Target, a SnoaL-like domain-containing protein from Lentilactobacillus: MSEKEQTINQYFQLSDQASKSQAALHSIIELFADDAEIFGATGETCAGTKAITNFFTDFFNRNVKLKHLCHVFMADNHYKAEWAVSGQKKTGDLFALHGYDTYEFDSTNHIKYLKVTIAN

Starting design, a 66-residue minibinder: MEEKGSSGEERERFRRFLEMAKEIKEAVEKLQEEPDGEMSVDEKLDLLARITMRIMRRYKKREEQQ

Structure prediction before any mutation:
């Protein structure tokens, strides 16, 4: 398993923990380069550590539980993940989403670019 | 009257996408309504994630076969 595939798998593993663990949330942030960019599925964009921290903090604070499945693959000279997530919001409501991530990494194996596409 | 471009094929792909989204939403609604005594929330979430991936892969497979 490549170093980049390991990083992506770690990202999804930590994402199942981060609603209940500040350490997991911090570890997710550390996977990203200081100048990373996230392009979210609803058109939101985040650049840099502060914006990315706020993005993940807001997402994980809305949910009490999350469960991810992912499959990491290569296409179009990028690492990608096909994923599904189910969750329970703080309201008690259940949800499920599916989509794809496209990743780029810097020379130190930090995520420099993440584009999220949700298919529902 | 004539349709222009590839709109018929695009409309059919969009229709299948809406079917997929509807199947996922129906699975969520069904499990949301299940009494918590029969399935834990963890069990519901594990099942929903697996169902969602299965539906998505079925939709993707149908696109590859056209």
């Amino acid at each position: 398993m490549s170093e980049k595939e390991q990083t992506i798998n770690q990202y999804f593993q930590l994402s199942d923990q981060a609603s209940k663990s500040q350490a997991a949330l911090h570890s997710i942030i550390e996977l990203f380069a200081d100048d990373a960019e996230i392009f979210g599925a609803t058109g939101e964009t985040c650049a840099g550590t502060k914006a990315i921290t706020n993005f993940f903090t807001d997402f994980f604070n809305r949910n009490v539980k999350l469960k991810h499945l992912c499959h990491v693959f290569m296409a179009d000279n990028h690492y990608k993940a096909e994923w599904a997530v189910s969750g329970q919001k703080k309201t008690g409501d259940l949800f499920a989403l599916h989509g794809y991530d496209t990743y780029e990494f810097d020379s130190t194996n930090h995520i420099k670019y993440l584009k999220v596409t949700i298919a529902n | 009257m004539e349709e222009k471009g590839s709109s018929g094929e695009e409309r059919e792909r969009f229709r299948r996408f809406l079917e997929m989204a509807k199947e996922i939403k129906e699975a969520v609604e069904k499990l949301q309504e299940e009494p918590d005594g029969e399935m834990s929330v963890d069990e519901k979430l594990d099942l929903l994630a697996r169902i969602t991936m299965r539906i998505m892969r079925r939709y993707k497979k149908r696109e590859e076969q056209q």

The site lay mainly on the target's β-strands. It combined nonpolar and small residues (Leu69, Ala84, Ser86, Leu94, Ala96) with charged and polar ones (Lys65, Lys67, Glu82, His98, Tyr100), and extended to the loop residues Ala119 and Asn120.

The starting binder covered this surface with two helices. Its first helix ran from Phe17, beside target Ala119, to Val28 and Gln32 at target Leu94. Its second helix laid Leu45, Leu48, Ala49, Thr52, Met53 and Met56 against the strands, while binder Asp42, Asp46 and Arg57 formed salt bridges with target Lys65, Lys67 and Glu82, respectively.

All structures and effects on binding were computed rather than measured. Each design was made from the running best and compared with it.

## Design 1: F17H

The F17H form of the binder was predicted to grip the target more tightly than the starting design. In the binder's first helix, Phe17 had rested against target Ala119 and Asn120, whereas His17 only grazed Ala119. A smaller, more polar ring may suit a position beside the end of the target chain, but the contacts themselves did not explain the gain. F17H was carried forward.

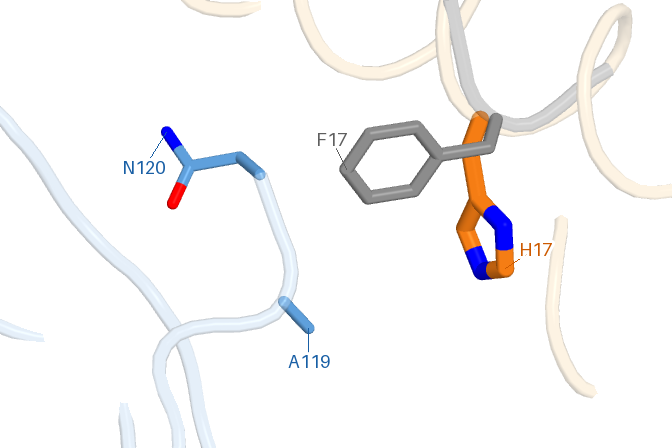
The F17H replacement near target Ala119 and Asn120, with the old side chain in gray, the new one in orange and target residues in blue. The close-ups each come from a single predicted structure, whose polar contacts are dashed; the text goes by what most predictions agree on, which may be fewer bonds.

## Design 2: L45I

Carrying L45I, the binder was predicted to bind about as well as the running best. Leu45, in the binder's second helix, lay against target Lys65, Ser86 and Gly87 and made a backbone hydrogen bond to Ser86. Ile45 preserved these interactions and also reached target Lys67 and Gln88.

Elsewhere, binder Val28, Val41 and Ala49 gained contact with target Ala96, Lys65 and Lys67, respectively, while binder Arg50 parted from target Leu69. The two aliphatic isomers appeared to fill the position equally well despite the added contacts. Leu45 was retained.

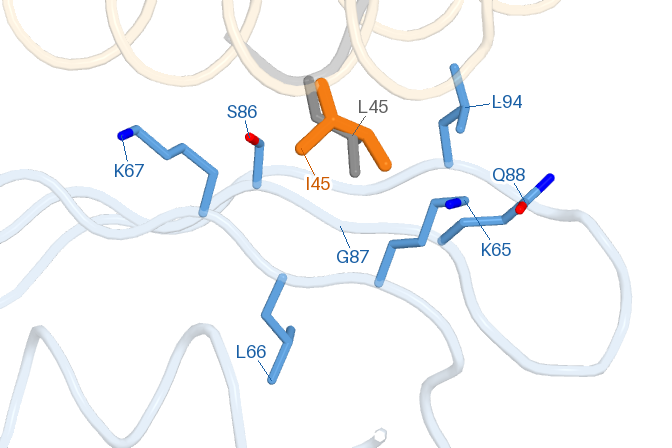
The L45I replacement among target residues including Lys65, Lys67, Ser86, Gly87 and Gln88.

## Design 3: E26Q+E38I

Variant E26Q+E38I was predicted to preserve affinity. Binder Glu26, in the first helix, and Glu38, in a loop, had no lasting contact with the target, and neither did their replacements. Their negative charges therefore seemed to contribute little to recognition. The pair was not carried forward.

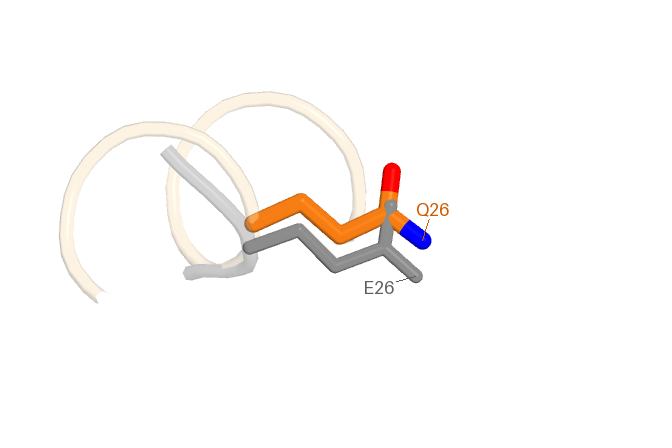
The E26Q replacement, with no target residue close enough to be drawn.

## Design 4: L48R

Modelling indicated that L48R greatly weakened the interface with the target. Leu48, in the binder's second helix, had sat against target Ser86 and Ala96. The arginine variant could not be placed reliably on the target, so its contacts were unknown.

Leucine can lie closely over such small residues, whereas arginine brings a longer side chain and a charge that needs water or a polar partner. Crowding and the cost of burying that charge were plausible causes of the loss. Leu48 was retained.

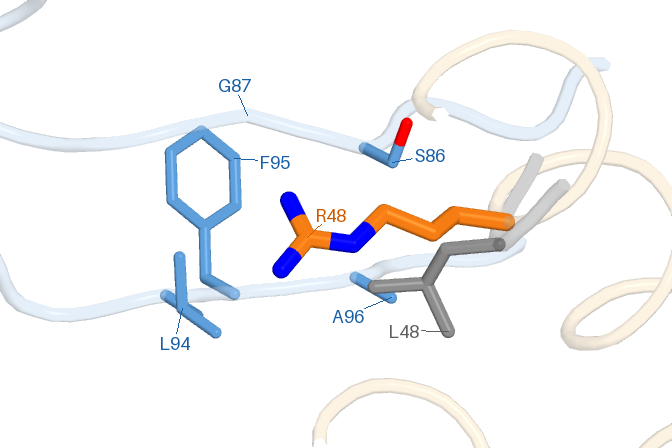
The L48R replacement with target Ser86, Gly87, Leu94, Phe95 and Ala96.

## Design 5: L31Q+L45I

Benchmarked against the running best, the L31Q+L45I variant ranked about equally for predicted binding. Position 31, in the binder's first helix, only brushed target Leu94 as either leucine or glutamine. Binder Ile45 again kept the interactions of Leu45 and added target Lys67.

Binder Leu48 shifted from target Ser86 and Ala96 to Leu94, and binder Val28 and Val41 picked up target Ala96 and Lys65, respectively. Taken with design 2, the result suggested that the marginal position 31 did not need a hydrophobic side chain. Neither replacement was kept.

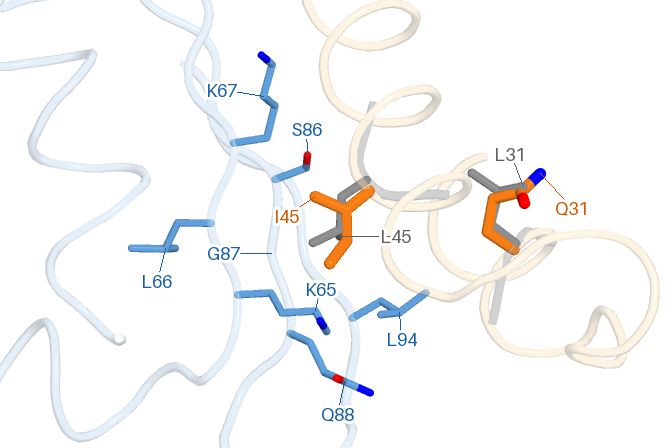
The L31Q+L45I replacements with target residues including Lys65, Lys67, Ser86, Gly87 and Leu94.

## Design 6: R57H

By the model's reckoning, the R57H variant was about as good a binder as the running best. Arg57, in the binder's second helix, had formed a salt bridge with target Glu82, and His57 made a hydrogen bond to the same residue. Either that bond compensated for the lost ion pair or the ion pair had contributed little. Arg57 was retained.

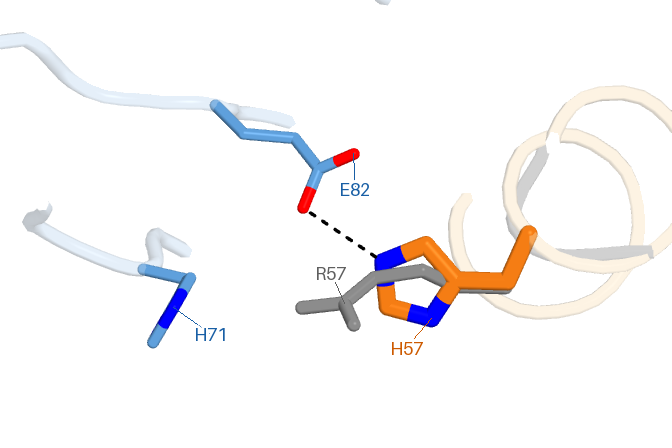
The R57H replacement beside target His71 and Glu82.

## Design 7: K25R

The K25R form of the binder was expected to hold the target about as tightly as the running best. Neither lysine nor arginine at this position in the binder's first helix engaged the target consistently. The exchange also conserved the positive charge, which fitted the lack of effect. It was not carried forward.

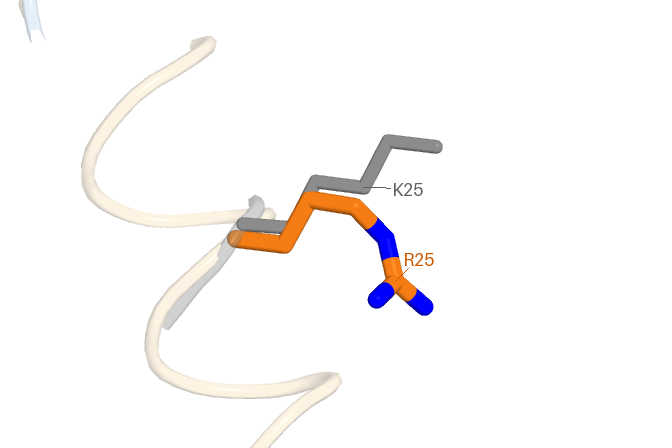
The K25R replacement, with no target residue near enough to appear.

## Design 8: M56V+K60R

Carrying M56V+K60R, the binder was predicted to bind better than the running best. Both positions lay toward the end of the binder's second helix. Met56 had touched target Glu82 and His98, and the shorter Val56 kept only His98. Binder Lys60 had scarcely reached target Glu82 and Tyr100, whereas Arg60 formed a salt bridge with Glu82 and a hydrogen bond to Tyr100.

Elsewhere, binder His17 gained a hydrogen bond to the backbone of target Ala119, and binder Val28 met target Ala96. Binder Met20 lost contact with target His98, as did binder Met53 with target Leu69.

Arginine's broad guanidinium group can serve an acid and a hydroxyl at once, and valine may have left it room to approach. Neither replacement was tested alone, however, so the gain could be credited only to the pair. Both joined F17H in the running best.

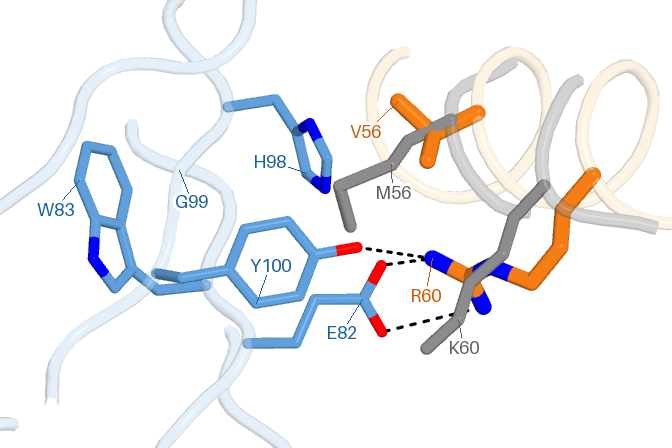
The M56V+K60R replacements with target residues including Glu82, His98 and Tyr100.

## Design 9: D36N

Variant D36N was modelled as affinity-preserving. This binder loop position made no persistent target contact as either aspartate or asparagine. Binder Met20 came to lie against target Asn120, but neither that contact nor the loss of the loop's charge appeared to matter. Asp36 was retained.

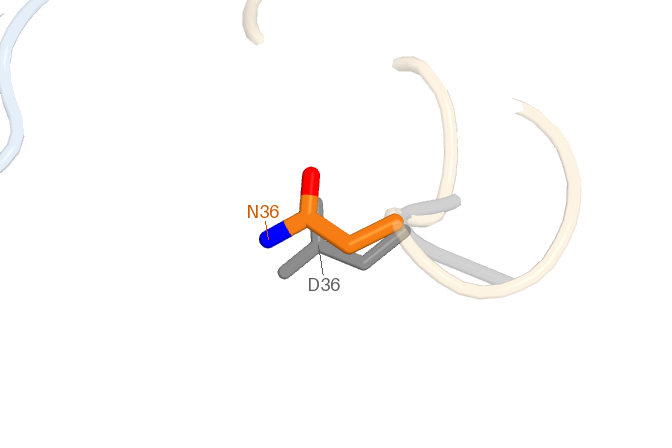
The D36N replacement, with no target residue within drawing range.

## Design 10: H17Q+V56E

According to the model, H17Q+V56E weakened the interface with the target. Binder His17 had hydrogen-bonded to the backbone of target Ala119 and leaned on Asn120, whereas Gln17 had no stable contact. Binder Glu56 kept valine's contact with target His98 and added a hydrogen bond to it, but also brought a negative charge close to target Glu82.

Binder Ile24 and Val28 both lost target Ala96, while binder Met53 regained target Leu69. Charge repulsion, a loosened first helix or both could have accounted for the decline, and the two replacements were not tested separately. Neither was kept.

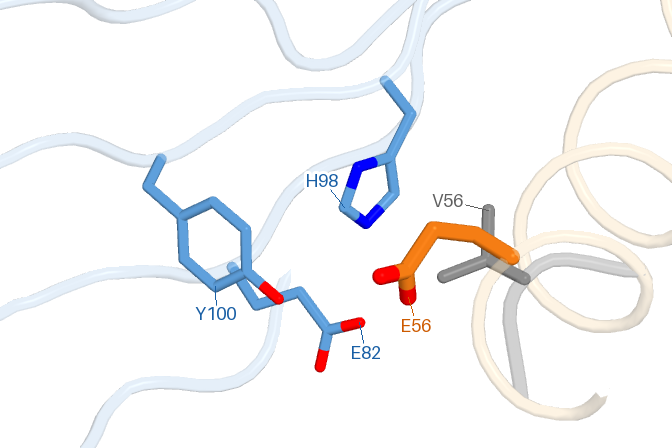
The V56E replacement beside target Glu82, His98 and Tyr100.

## Design 11: F14A

Compared with the running best, the F14A variant ranked about level for computed binding. Phe14, in the binder's first helix, had no regular contact with the target, nor did Ala14. The large aromatic ring thus seemed dispensable for the modelled interface. The replacement was not carried forward.

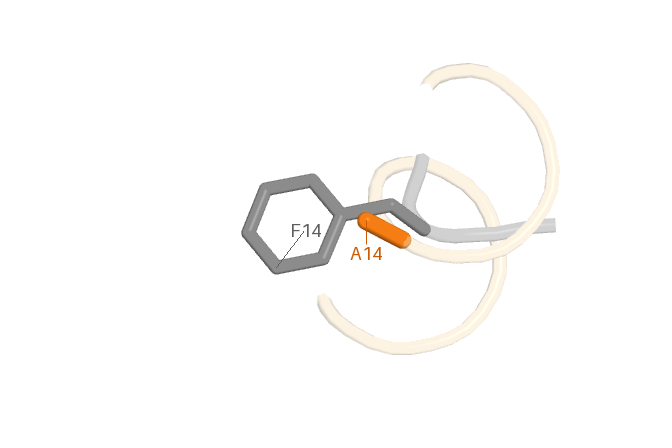
The F14A replacement, with no target residue close enough to be shown.

## Design 12: V41L+M53H

In the model's estimation, the V41L+M53H variant was a far weaker binder than the running best. Early in the binder's second helix, Val41 had touched target Lys65 and Gln88. Leu41 kept only Gln88, while binder Asp42 settled against target Lys65. Further along, binder Met53 had lain across target Glu82, Trp83 and Ala84, but His53 left these for target Leu69.

A rigid, polar ring may have been a poor substitute for methionine, whose flexible nonpolar chain can adapt to a strand surface. The larger side chain at position 41 could also have contributed. Both replacements were discarded.

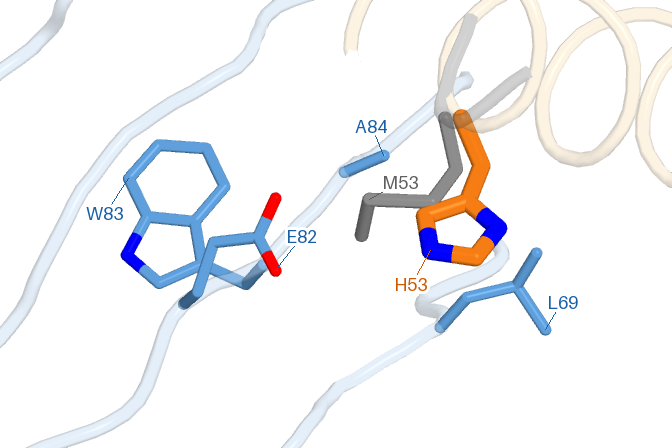
The M53H replacement with target Leu69, Glu82, Trp83 and Ala84.

## Design 13: E10R+R54A

Variant E10R+R54A was computed to leave affinity about unchanged. Binder Glu10, in the first helix, and Arg54, in the second, made no sustained target contact before or after replacement. Reversing one charge and removing the other was probably tolerated for that reason, even though position 54 directly followed the interface residue Met53. The pair was not kept.

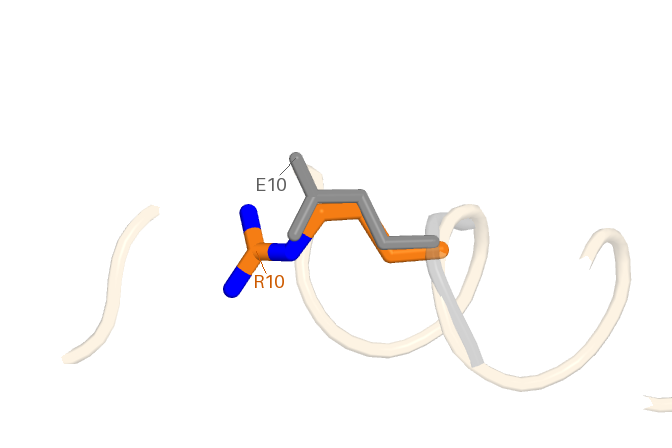
The E10R replacement, with no target residue near enough to be drawn.

## Design 14: E3A

The model suggested that E3A left the interface with the target intact. Glu3 lay in a loop at the binder's N-terminus, and neither it nor alanine held any contact with the target. This charge too appeared unimportant for recognition. The running best was unchanged.

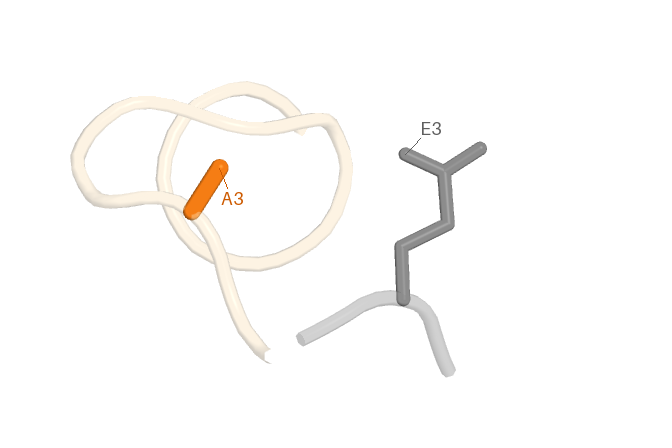
The E3A replacement, with the old binder laid onto the new pose and no target residue close enough to be drawn.

## Design 15: S7P+D46E

Set against the running best, the S7P+D46E variant ranked about the same for predicted binding. Binder position 7, early in the first helix, did not engage the target as serine or proline. In the second helix, binder Asp46 had only skimmed target Lys67 and Ser86, whereas the longer Glu46 lay against Lys67 and formed a salt bridge with it. Binder Met20 also gained contact with target Asn120.

The salt bridge brought no evident net benefit, perhaps because surface ion pairs must compete with water. Neither replacement was carried forward.

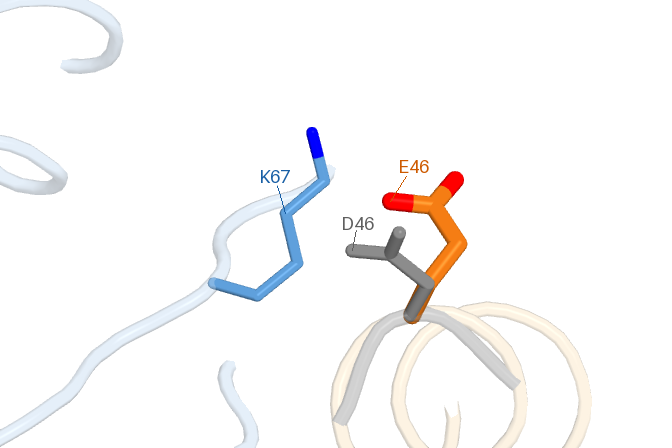
The D46E replacement beside target Lys67.

## Design 16: Q32L+M53F

As modelled, the Q32L+M53F variant was a much weaker binder than the running best. In the binder's first helix, Leu32 still touched target Leu94 but could not make the hydrogen bond that Gln32 had formed with its backbone. In the second helix, Phe53 kept methionine's contacts with target Glu82, Trp83 and Ala84 and added Leu69 and Cys70. Binder Asp42 again settled against target Lys65.

Wider contact need not mean a better fit, and the bulky ring may have disturbed the seating of the helix. The lost hydrogen bond was also a plausible cause, and the two could not be separated. Both replacements were discarded.

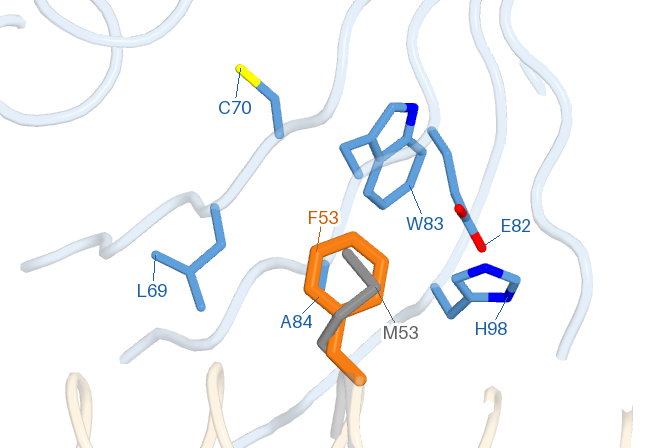
The M53F replacement with target Leu69, Cys70, Glu82, Trp83, Ala84 and His98.

## Overall best design

The best design was design 8, which carried F17H+M56V+K60R. It was predicted to bind far better than the starting design, and its interface was modelled with confidence.

Final sequence: MEEKGSSGEERERFRRHLEMAKEIKEAVEKLQEEPDGEMSVDEKLDLLARITMRIVRRYRKREEQQ

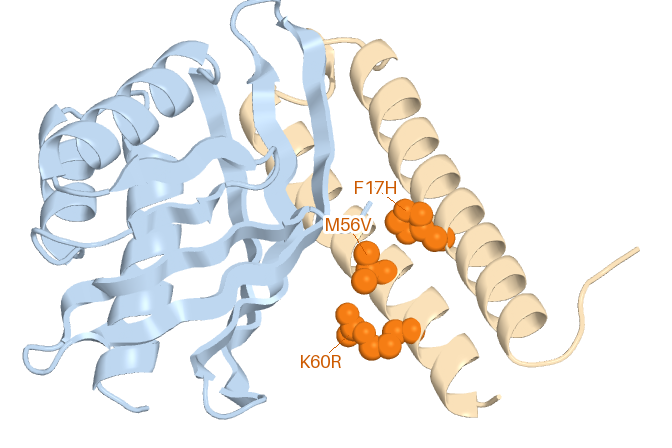
The whole final complex, with the target in pale blue, the binder in pale orange and the side chains that differ from the start as orange spheres.

## What the target asked of a binder

The predictions favored a largely nonpolar helical face against the target's strands. Binder Ile24 and Val28 covered the target's Leu94 to Ala96 segment, while binder Val41, Leu45, Leu48, Ala49, Thr52 and Met53 seated the second helix. Position 45 accepted leucine or isoleucine, position 48 strongly preferred leucine to arginine, and position 53 appeared best served by flexible methionine.

Around this face, the favored arrangement paired a compact Val56 with Arg60, which linked target Glu82 and Tyr100. Histidine was preferred to phenylalanine at binder position 17. In the best design, His17 and Gln32 hydrogen-bonded to the target backbone at Ala119 and Leu94, respectively, and binder Asp42 paired with target Lys65.

The clearest replacement to avoid was arginine at position 48. The predictions also disfavored designs with a ring at position 53, an acid at 56 near target Glu82, leucine at 32 or 41, or glutamine at 17, although each of these was tested only as part of a pair. Designs that changed residues outside the interface, or added contacts at positions 45 and 46, offered no predicted gain.